# Reading the interface of a phosphodiesterase minibinder

The target is an RNA 2',3'-cyclic phosphodiesterase from Oceanospirillales, possibly just one domain of it. Its binding site spans strands and adjoining loops, mixing hydrophobic and charged side chains.

Target sequence: MEIRAFFALALPDAVARWLADHADNLCQYDKHVEVNWVDSESYHLTLCFLGDVSLGQIDRLEAIARAKLADVNSFQVHVNTADYYPISKQLAVVAALSPQDEALSRLNRLMMEIALEAGIEFEEEHFKPHITLGRLPAKNRFIPPQDWPELDLFSLADSVILFQSKPGERGSIYTPLFEISLQDMA

The starting binder, a 67-residue helical miniprotein: HMLTSKERMKREFERQEDEFVAELEQFLEQLPENGGDPAFQAAFKQFMGEFLAFQDDLTMFEEQYEL

Co-folded model of the target and the binder:
């Protein structure tokens, strides 16, 4: 039995609400109602997409992650731009972006090491931290990002969650499998 | 030339995307005549849930690799 899983940062409620308000402002420019906006309860910053993993791999992931994250400090994630861009021939995303910094880059690399040690294969990759706000057909136009309301906020990263992803009627349903707290900043 | 694991996954995502888009177009073609039919509405709702979940997966896959 395999399940679809990924490591992510969940967002504090206040940050998710702020981003939802930002997406509502952007929605005013979606005059033809072409964007499928993500429910703010589903907002997250993916650290490592694992694909389909076995229950045995999940147990190993938890054990390894608890050991390797034990000394990792919490940190602030700077979410300071938003953009729209294609991700395939058919699909584009509207996303809030977090420029890659040292703490976030180190956490991403650590999550990949945990996955590799648990027996999950990875190839070289480039980490683009973002929070998806909406999706639209790639052929459709959206307003240029320079015309968007300003976005500048900080989000506390104080835990890492392994989520199970399942199909639901309105897109994916995310269920936490385990959560690992990061150390408090002094 | 052998494909890497990433290249095989990307080709599979692209194939699935083309299939989802083709099926969406079939639903949209039927919508004017069948949109009031509860069985059609249920099938279309289930399809949209599956398509949106596929889009979530595609987005997460592309986060690990530049487009």
């Amino acid at each position: 039995m395999e399940i679809r899983a990924f490591f992510a940062l969940a967002l504090p409620d206040a940050v998710a609400r702020w981003l939802a308000d930002h997406a509502d402002n952007l929605c005013q420019y979606d005059k033809h109602v072409e964007v499928n906006w993500v429910d703010s309860e589903s907002y997250h910053l993916t650290l490592c997409f694992l694909g389909d993993v076995s229950l045995g791999q999940i147990d190993r992931l938890e054990a390894i992650a608890r050991a390797k994250l034990a000394d990792v400090n919490s940190f602030q994630v700077h979410v300071n731009t938003a953009d729209y861009y294609p991700i395939s021939k058919q699909l584009a995303v509207v996303a809030a972006l977090s420029p890659q910094d040292e703490a976030l880059s180190r956490l991403n690399r650590l999550m990949m090491e945990i996955a590799l040690e648990a027996g999950i294969e990875f190839e070289e990759e480039h980490f683009k931290p973002h929070i998806t706000l909406g999706r639209l057909p790639a052929k459709n136009r959206f307003i240029p990002p320079q015309d968007w309301p300003e976005l500048d906020l900080f989000s506390l990263a104080d835990s890492v969650i392994l989520f199970q992803s399942k199909p639901g009627e309105r897109g994916s349903i995310y269920t936490p499998l385990f959560e690992i707290s990061l150390q408090d900043m002094a | 030339h052998m494909l890497t694991s990433k290249e095989r996954m990307k080709r599979e995502f692209e194939r699935q995307e083309d299939e989802f888009v083709a099926e969406l177009e079939q639903f949209l073609e039927q919508l004017p005549e069948n949109g009031g039919d509860p069985a059609f509405q249920a099938a279309f709702k289930q399809f949209m849930g599956e398509f949106l979940a596929f889009q979530d997966d595609l987005t997460m896959f592309e986060e690990q690799y530049e487009l």

All structures and binding effects here are computed rather than measured, and may be mistaken. Each trial swaps binder residues in the working design, the best variant so far.

## 1. Q55->D

Problem: Q55, in helix 2, rests against target L91. True or false: Q55->D would outperform the starting design.

Solution: False, it is predicted to underperform, so Q55 stays. The model cannot place D55 reliably, but a short, charged side chain plausibly suits leucine poorly.

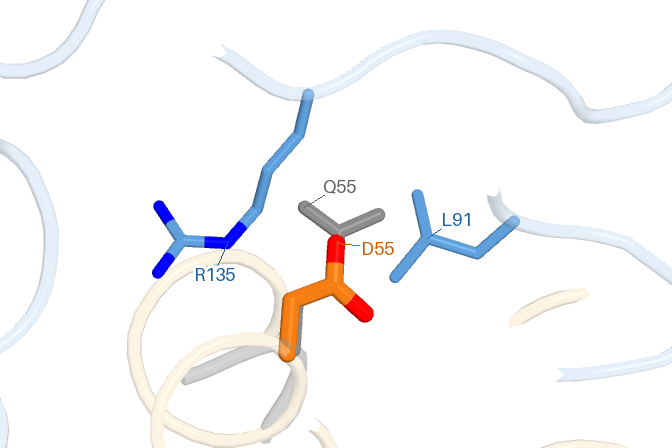
Q55->D is shown with the old side chain gray, the new one orange, and target L91 and R135 blue. Dashes in these pictures mark polar contacts in a single prediction; only those that persist from model to model count as bonds in the text.

## 2. S5->R

Problem: S5, in helix 1, only grazes target E123. Where does S5->R stand relative to the working design?

Solution: Ahead in predicted binding, and it is adopted. R5 hydrogen-bonds to the backbone of target L50 and E121. Its reach and positive charge probably suit this acidic region.

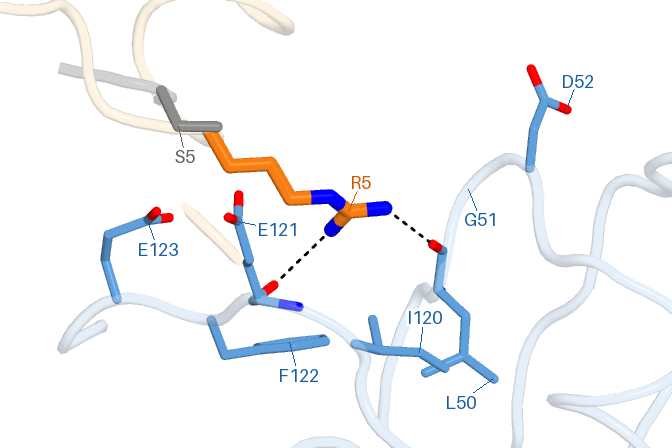
S5->R is shown near target L50, E121 and E123.

## 3. R5->Y

Problem: R5 bonds to the backbone of target L50 and E121. Is R5->Y likely to gain or lose affinity?

Solution: Likely to lose it, so R5 stays. Tyrosine lies along target E121, F122 and E123 but forfeits both side-chain hydrogen bonds, which packing apparently cannot replace.

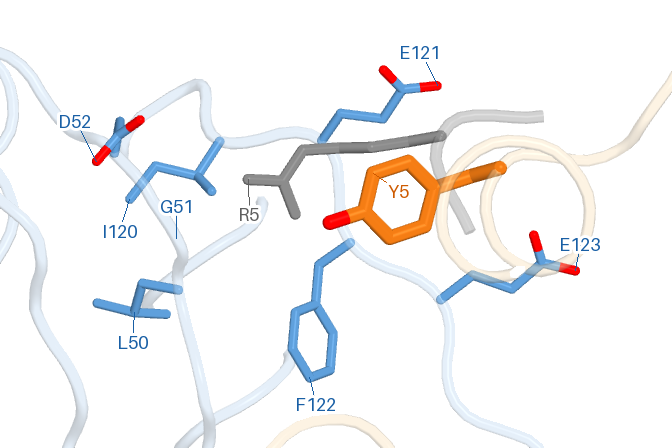
R5->Y appears beside target E121, F122 and E123.

## 4. R8->W + E63->I

Problem: R8, in helix 1, forms a salt bridge with target E121. E63, in helix 2, hydrogen-bonds to target T46 and H130. After R8->W + E63->I, how well does the binder bind?

Solution: Probably about as well as before, and neither swap is kept. W8 finds no lasting partner, while I63 touches target I87 and H130. New hydrophobic contact may offset the lost polar bonds.

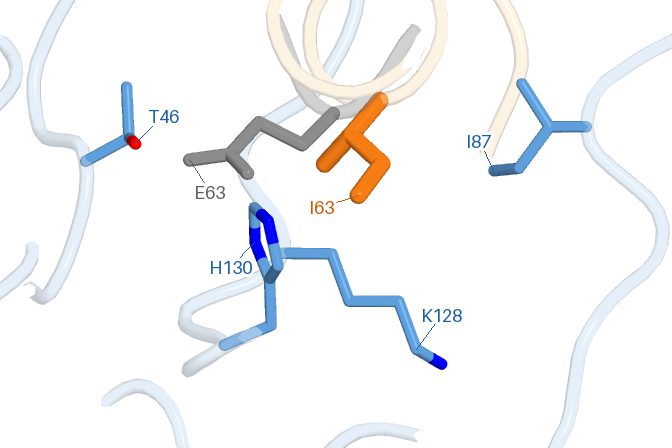
E63->I is shown with target T46, I87 and H130.

## 5. E63->F + L67->Q

Problem: E63 bonds to target T46 and H130, and the terminal L67 touches target H126. True or false: E63->F + L67->Q weakens binding.

Solution: False, predicted binding strengthens, and both swaps carry forward. F63 nestles among target Y85, I87, V93 and H130, while Q67 bonds to the backbone of target P86. The ring plausibly fills a largely hydrophobic pocket, though this trial cannot divide the credit.

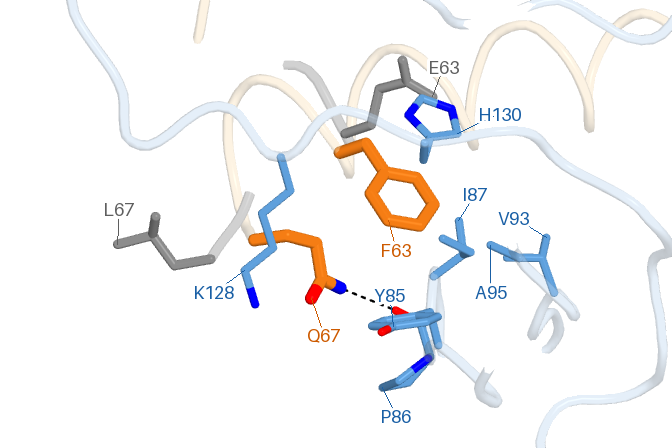
E63->F + L67->Q appears with target Y85, P86, V93 and H130.

## 6. M9->L + D56->Q

Problem: M9, in helix 1, touches target F49. D56, in helix 2, forms a salt bridge with target R135 and hydrogen bonds with S172 and Y174. True or false: M9->L + D56->Q would outperform the working design.

Solution: False, it is predicted to underperform badly and is dropped. L9 has no stable contact, and Q56 merely leans on target R135. Losing the aspartate's polar network is a likely cause, though M9->L may contribute.

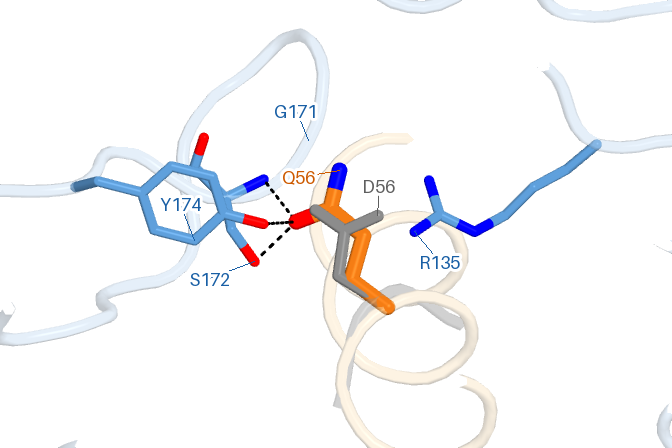
D56->Q is shown among target R135, S172 and Y174.

## 7. Q55->F

Problem: Q55 still rests on target L91. Where does Q55->F stand against the working design?

Solution: Ahead, by prediction, and it is kept. F55 contacts target I87, L91, A92 and R135. This mostly nonpolar patch seems to reward a broad hydrophobic ring, consistent with aspartate's poor showing.

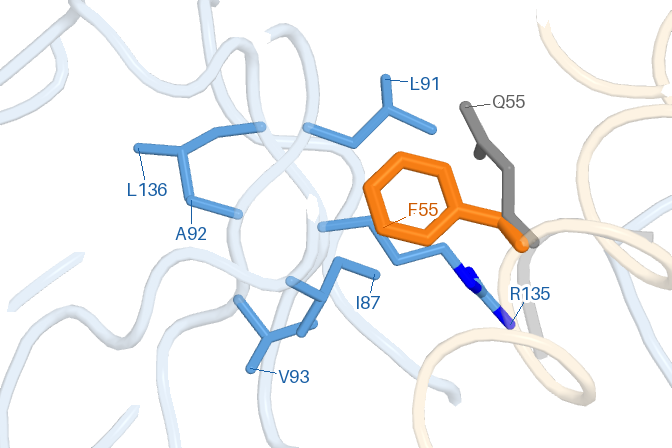
Q55->F appears with target I87, L91, A92 and R135.

## 8. F63->W

Problem: F63 now sits against target Y85, V93, K128 and H130. Is F63->W likely to gain or lose affinity?

Solution: Likely to lose it, so F63 remains. Tryptophan reaches target L97 but gives up V93 and a backbone hydrogen bond with K128. The larger ring may fit only by shifting the binder's main chain.

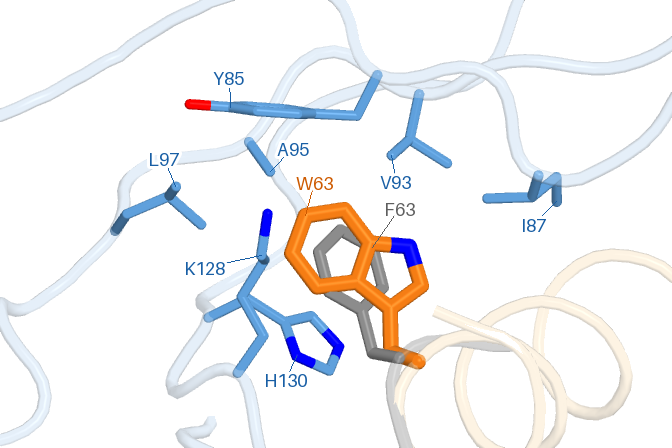
F63->W is shown with target Y85, V93, L97 and K128.

## 9. E62->V

Problem: E62, in helix 2, lies against target I87. After E62->V, how well does the binder bind?

Solution: Probably much as before, so E62 stays. Valine touches the same isoleucine, suggesting that this contact does not depend on charge.

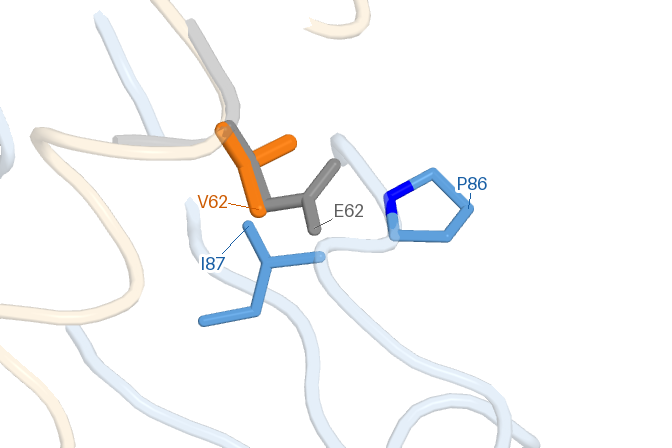
E62->V appears beside target P86 and I87.

## 10. V21->I

Problem: V21, in helix 1, touches target Q90. True or false: V21->I weakens binding.

Solution: False; predicted binding barely shifts, and V21 stays. Isoleucine also meets only target Q90, so its extra carbon apparently adds little.

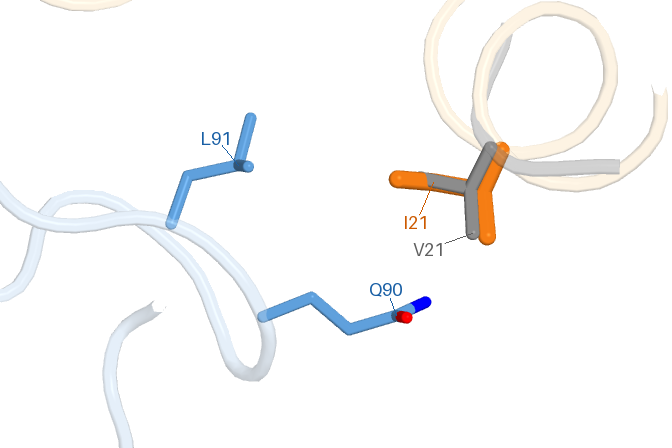
V21->I is shown near target Q90 and L91.

## 11. A53->S + L58->R

Problem: In helix 2, A53 touches target P167 and L58 touches target I87. True or false: A53->S + L58->R would outperform the working design.

Solution: False, the two are predicted to tie, and the pair is set aside. S53 hydrogen-bonds to the backbone of target G168, G171 and S172, and R58 to that of target I87. Binder D56, however, loses a bond to target S172. The new bonds may only repay such losses and the cost of displacing water.

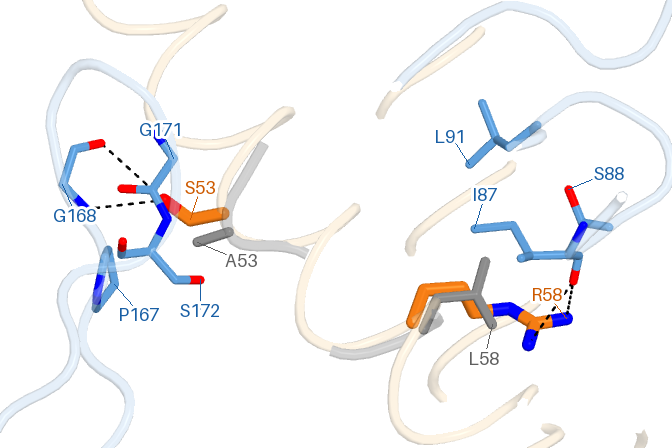
A53->S + L58->R appears with target I87, P167, G168 and S172.

## 12. R5->A + F63->D

Problem: R5 bonds to the backbone of target L50 and D52, and F63 occupies the pocket by target Y85 and V93. Where does R5->A + F63->D stand against the working design?

Solution: Far behind in predicted binding, so it is discarded. A5 only touches target E121, and D63 bonds to target H130 but misses the rest of the pocket. Both losses probably matter, in unknown proportion.

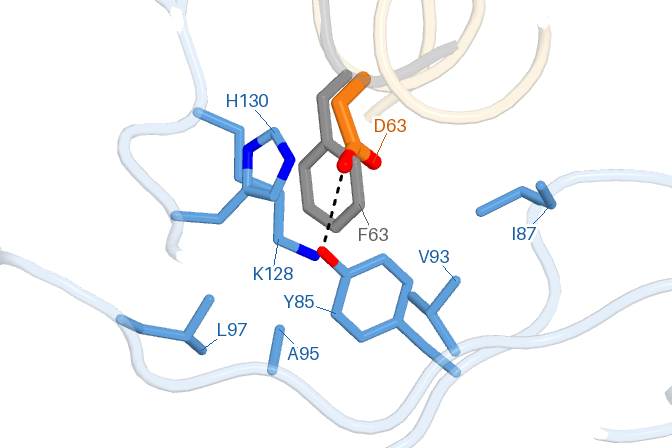
F63->D is shown with target Y85, V93 and H130.

## 13. R5->K

Problem: R5 rests on target E121 and reaches the backbone of L50 and D52. Is R5->K likely to gain or lose affinity?

Solution: Likely neither; affinity probably holds, and R5 stays. Lysine bonds to the backbone of target L50 and E121. A long, positive hydrogen-bond donor seems to be what counts.

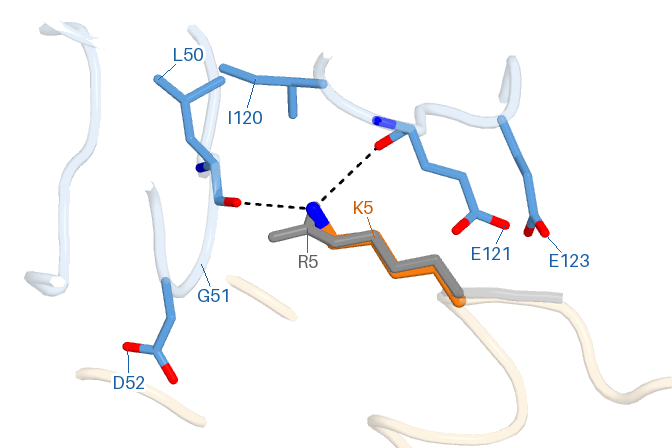
R5->K appears near target L50, D52 and E121.

## 14. M60->E

Problem: M60, in helix 2, lies against target F6, T46 and F49. After M60->E, how well does the binder bind?

Solution: Probably about as well as before, and M60 is retained. Glutamate still touches target T46 and F49 and hydrogen-bonds to T46 and H130. These polar partners may compensate for bringing a charge into the interface.

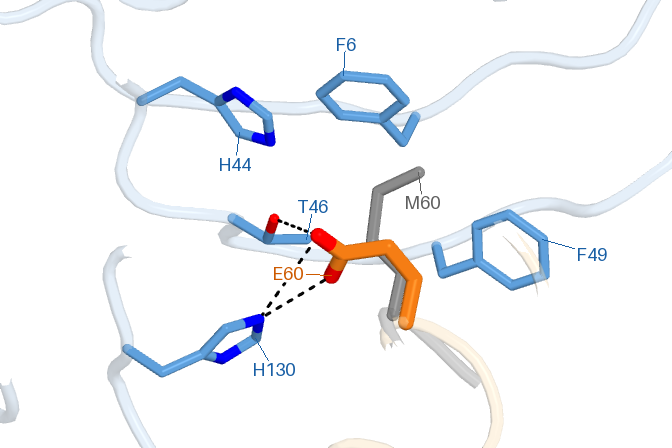
M60->E is shown among target F6, T46, F49 and H130.

## 15. T4->E + F63->D

Problem: T4, in the opening loop, hydrogen-bonds to target E123, and F63 contacts target Y85, V93, K128 and H130. True or false: T4->E + F63->D weakens binding.

Solution: True, predicted binding weakens, and neither swap is kept. E4 scarcely reaches target E121, D63 holds only target H130, and binder R8 loses its salt bridge. Repulsion from the acidic loop may add to the lost ring packing.

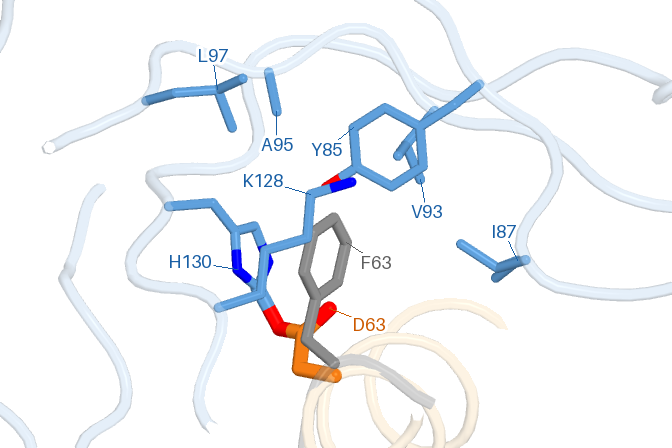
F63->D appears with target Y85, K128 and H130.

## 16. F63->V

Problem: F63 spans the pocket from target Y85 and V93 to K128 and H130. True or false: F63->V would outperform the working design.

Solution: False, it is expected to underperform, so F63 stays. Valine touches target K128 and H130 but loses Y85 and V93. Hydrophobicity without enough reach appears insufficient.

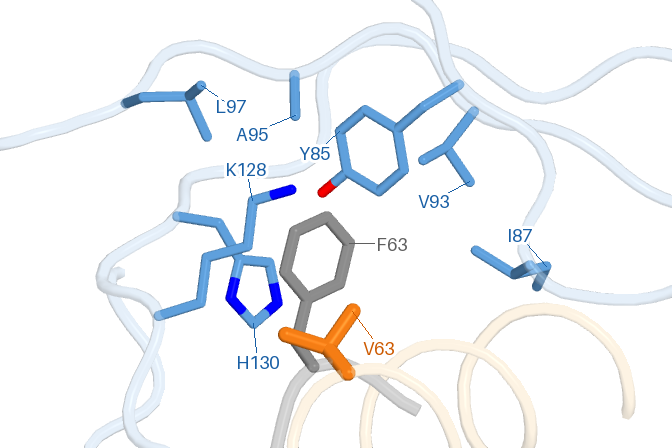
F63->V is shown with target Y85, V93, K128 and H130.

## 17. V21->Q

Problem: V21 rests on target Q90. Where does V21->Q stand against the working design?

Solution: Level with it in predicted binding, so V21 remains. Glutamine keeps the same contact, suggesting that this position accepts polar and nonpolar side chains alike.

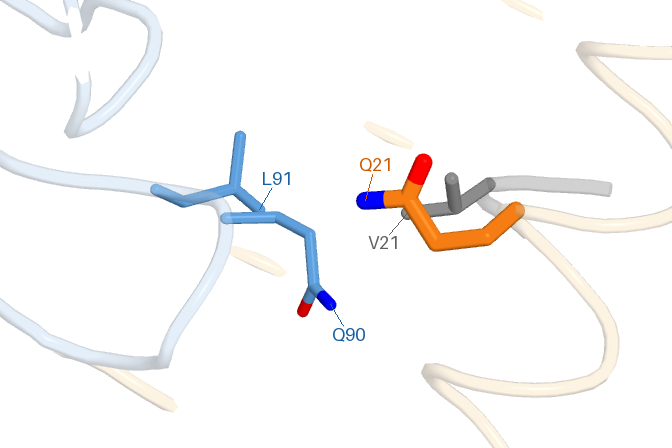
V21->Q appears beside target Q90 and L91.

## 18. K6->H + F13->G

Problem: In helix 1, K6 touches target E123 and F13 touches target F49. Is K6->H + F13->G likely to gain or lose affinity?

Solution: Likely to lose a great deal, and the pair is dropped. H6 only brushes target E123, G13 has no lasting contact, and binder M9 also leaves target F49. Glycine may both open a gap and loosen the helix, although neither swap is tested alone.

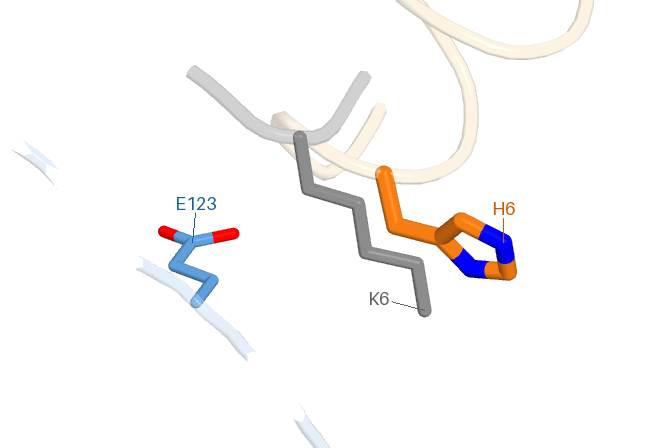
K6->H is shown beside target E123.

## What this target wants

The best design overall comes from trial 7. It carries S5->R + Q55->F + E63->F + L67->Q and is predicted to bind far better than the start, with a confidently modelled interface.

Final sequence: HMLTRKERMKREFERQEDEFVAELEQFLEQLPENGGDPAFQAAFKQFMGEFLAFFDDLTMFEFQYEQ

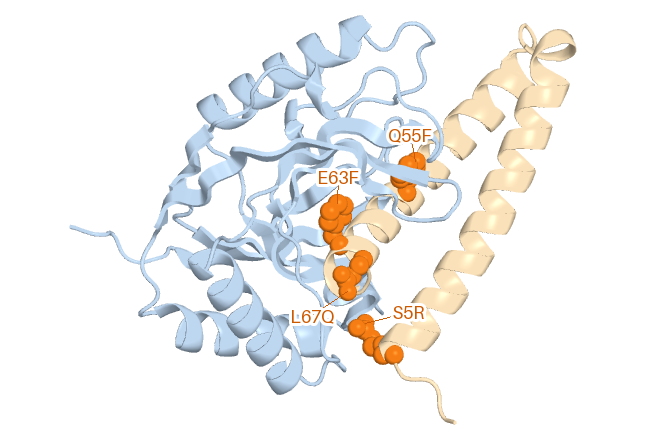
The whole final complex shows the target in pale blue and the binder in pale orange, with side chains that differ from the start as orange spheres.

The predictions favor phenylalanine at binder position 55, against target I87 and L91, and at position 63, against target Y85, V93 and H130. At position 5 they favor arginine or lysine, donating hydrogen bonds to the target backbone near the acidic loop.

They also favor keeping binder D56 paired with target R135, and binder M9 and F13 against target F49, though that evidence comes from paired swaps. Binder positions 21, 60 and 62 tolerate the alternatives tried, and extra hydrogen bonds from 53 and 58 together bring no predicted gain.

The swaps to avoid, by these predictions, are aspartate at 55, tryptophan or valine at 63, and serine or tyrosine at 5. Aspartate at 63 and glycine at 13 also look risky, though each appears only alongside another swap.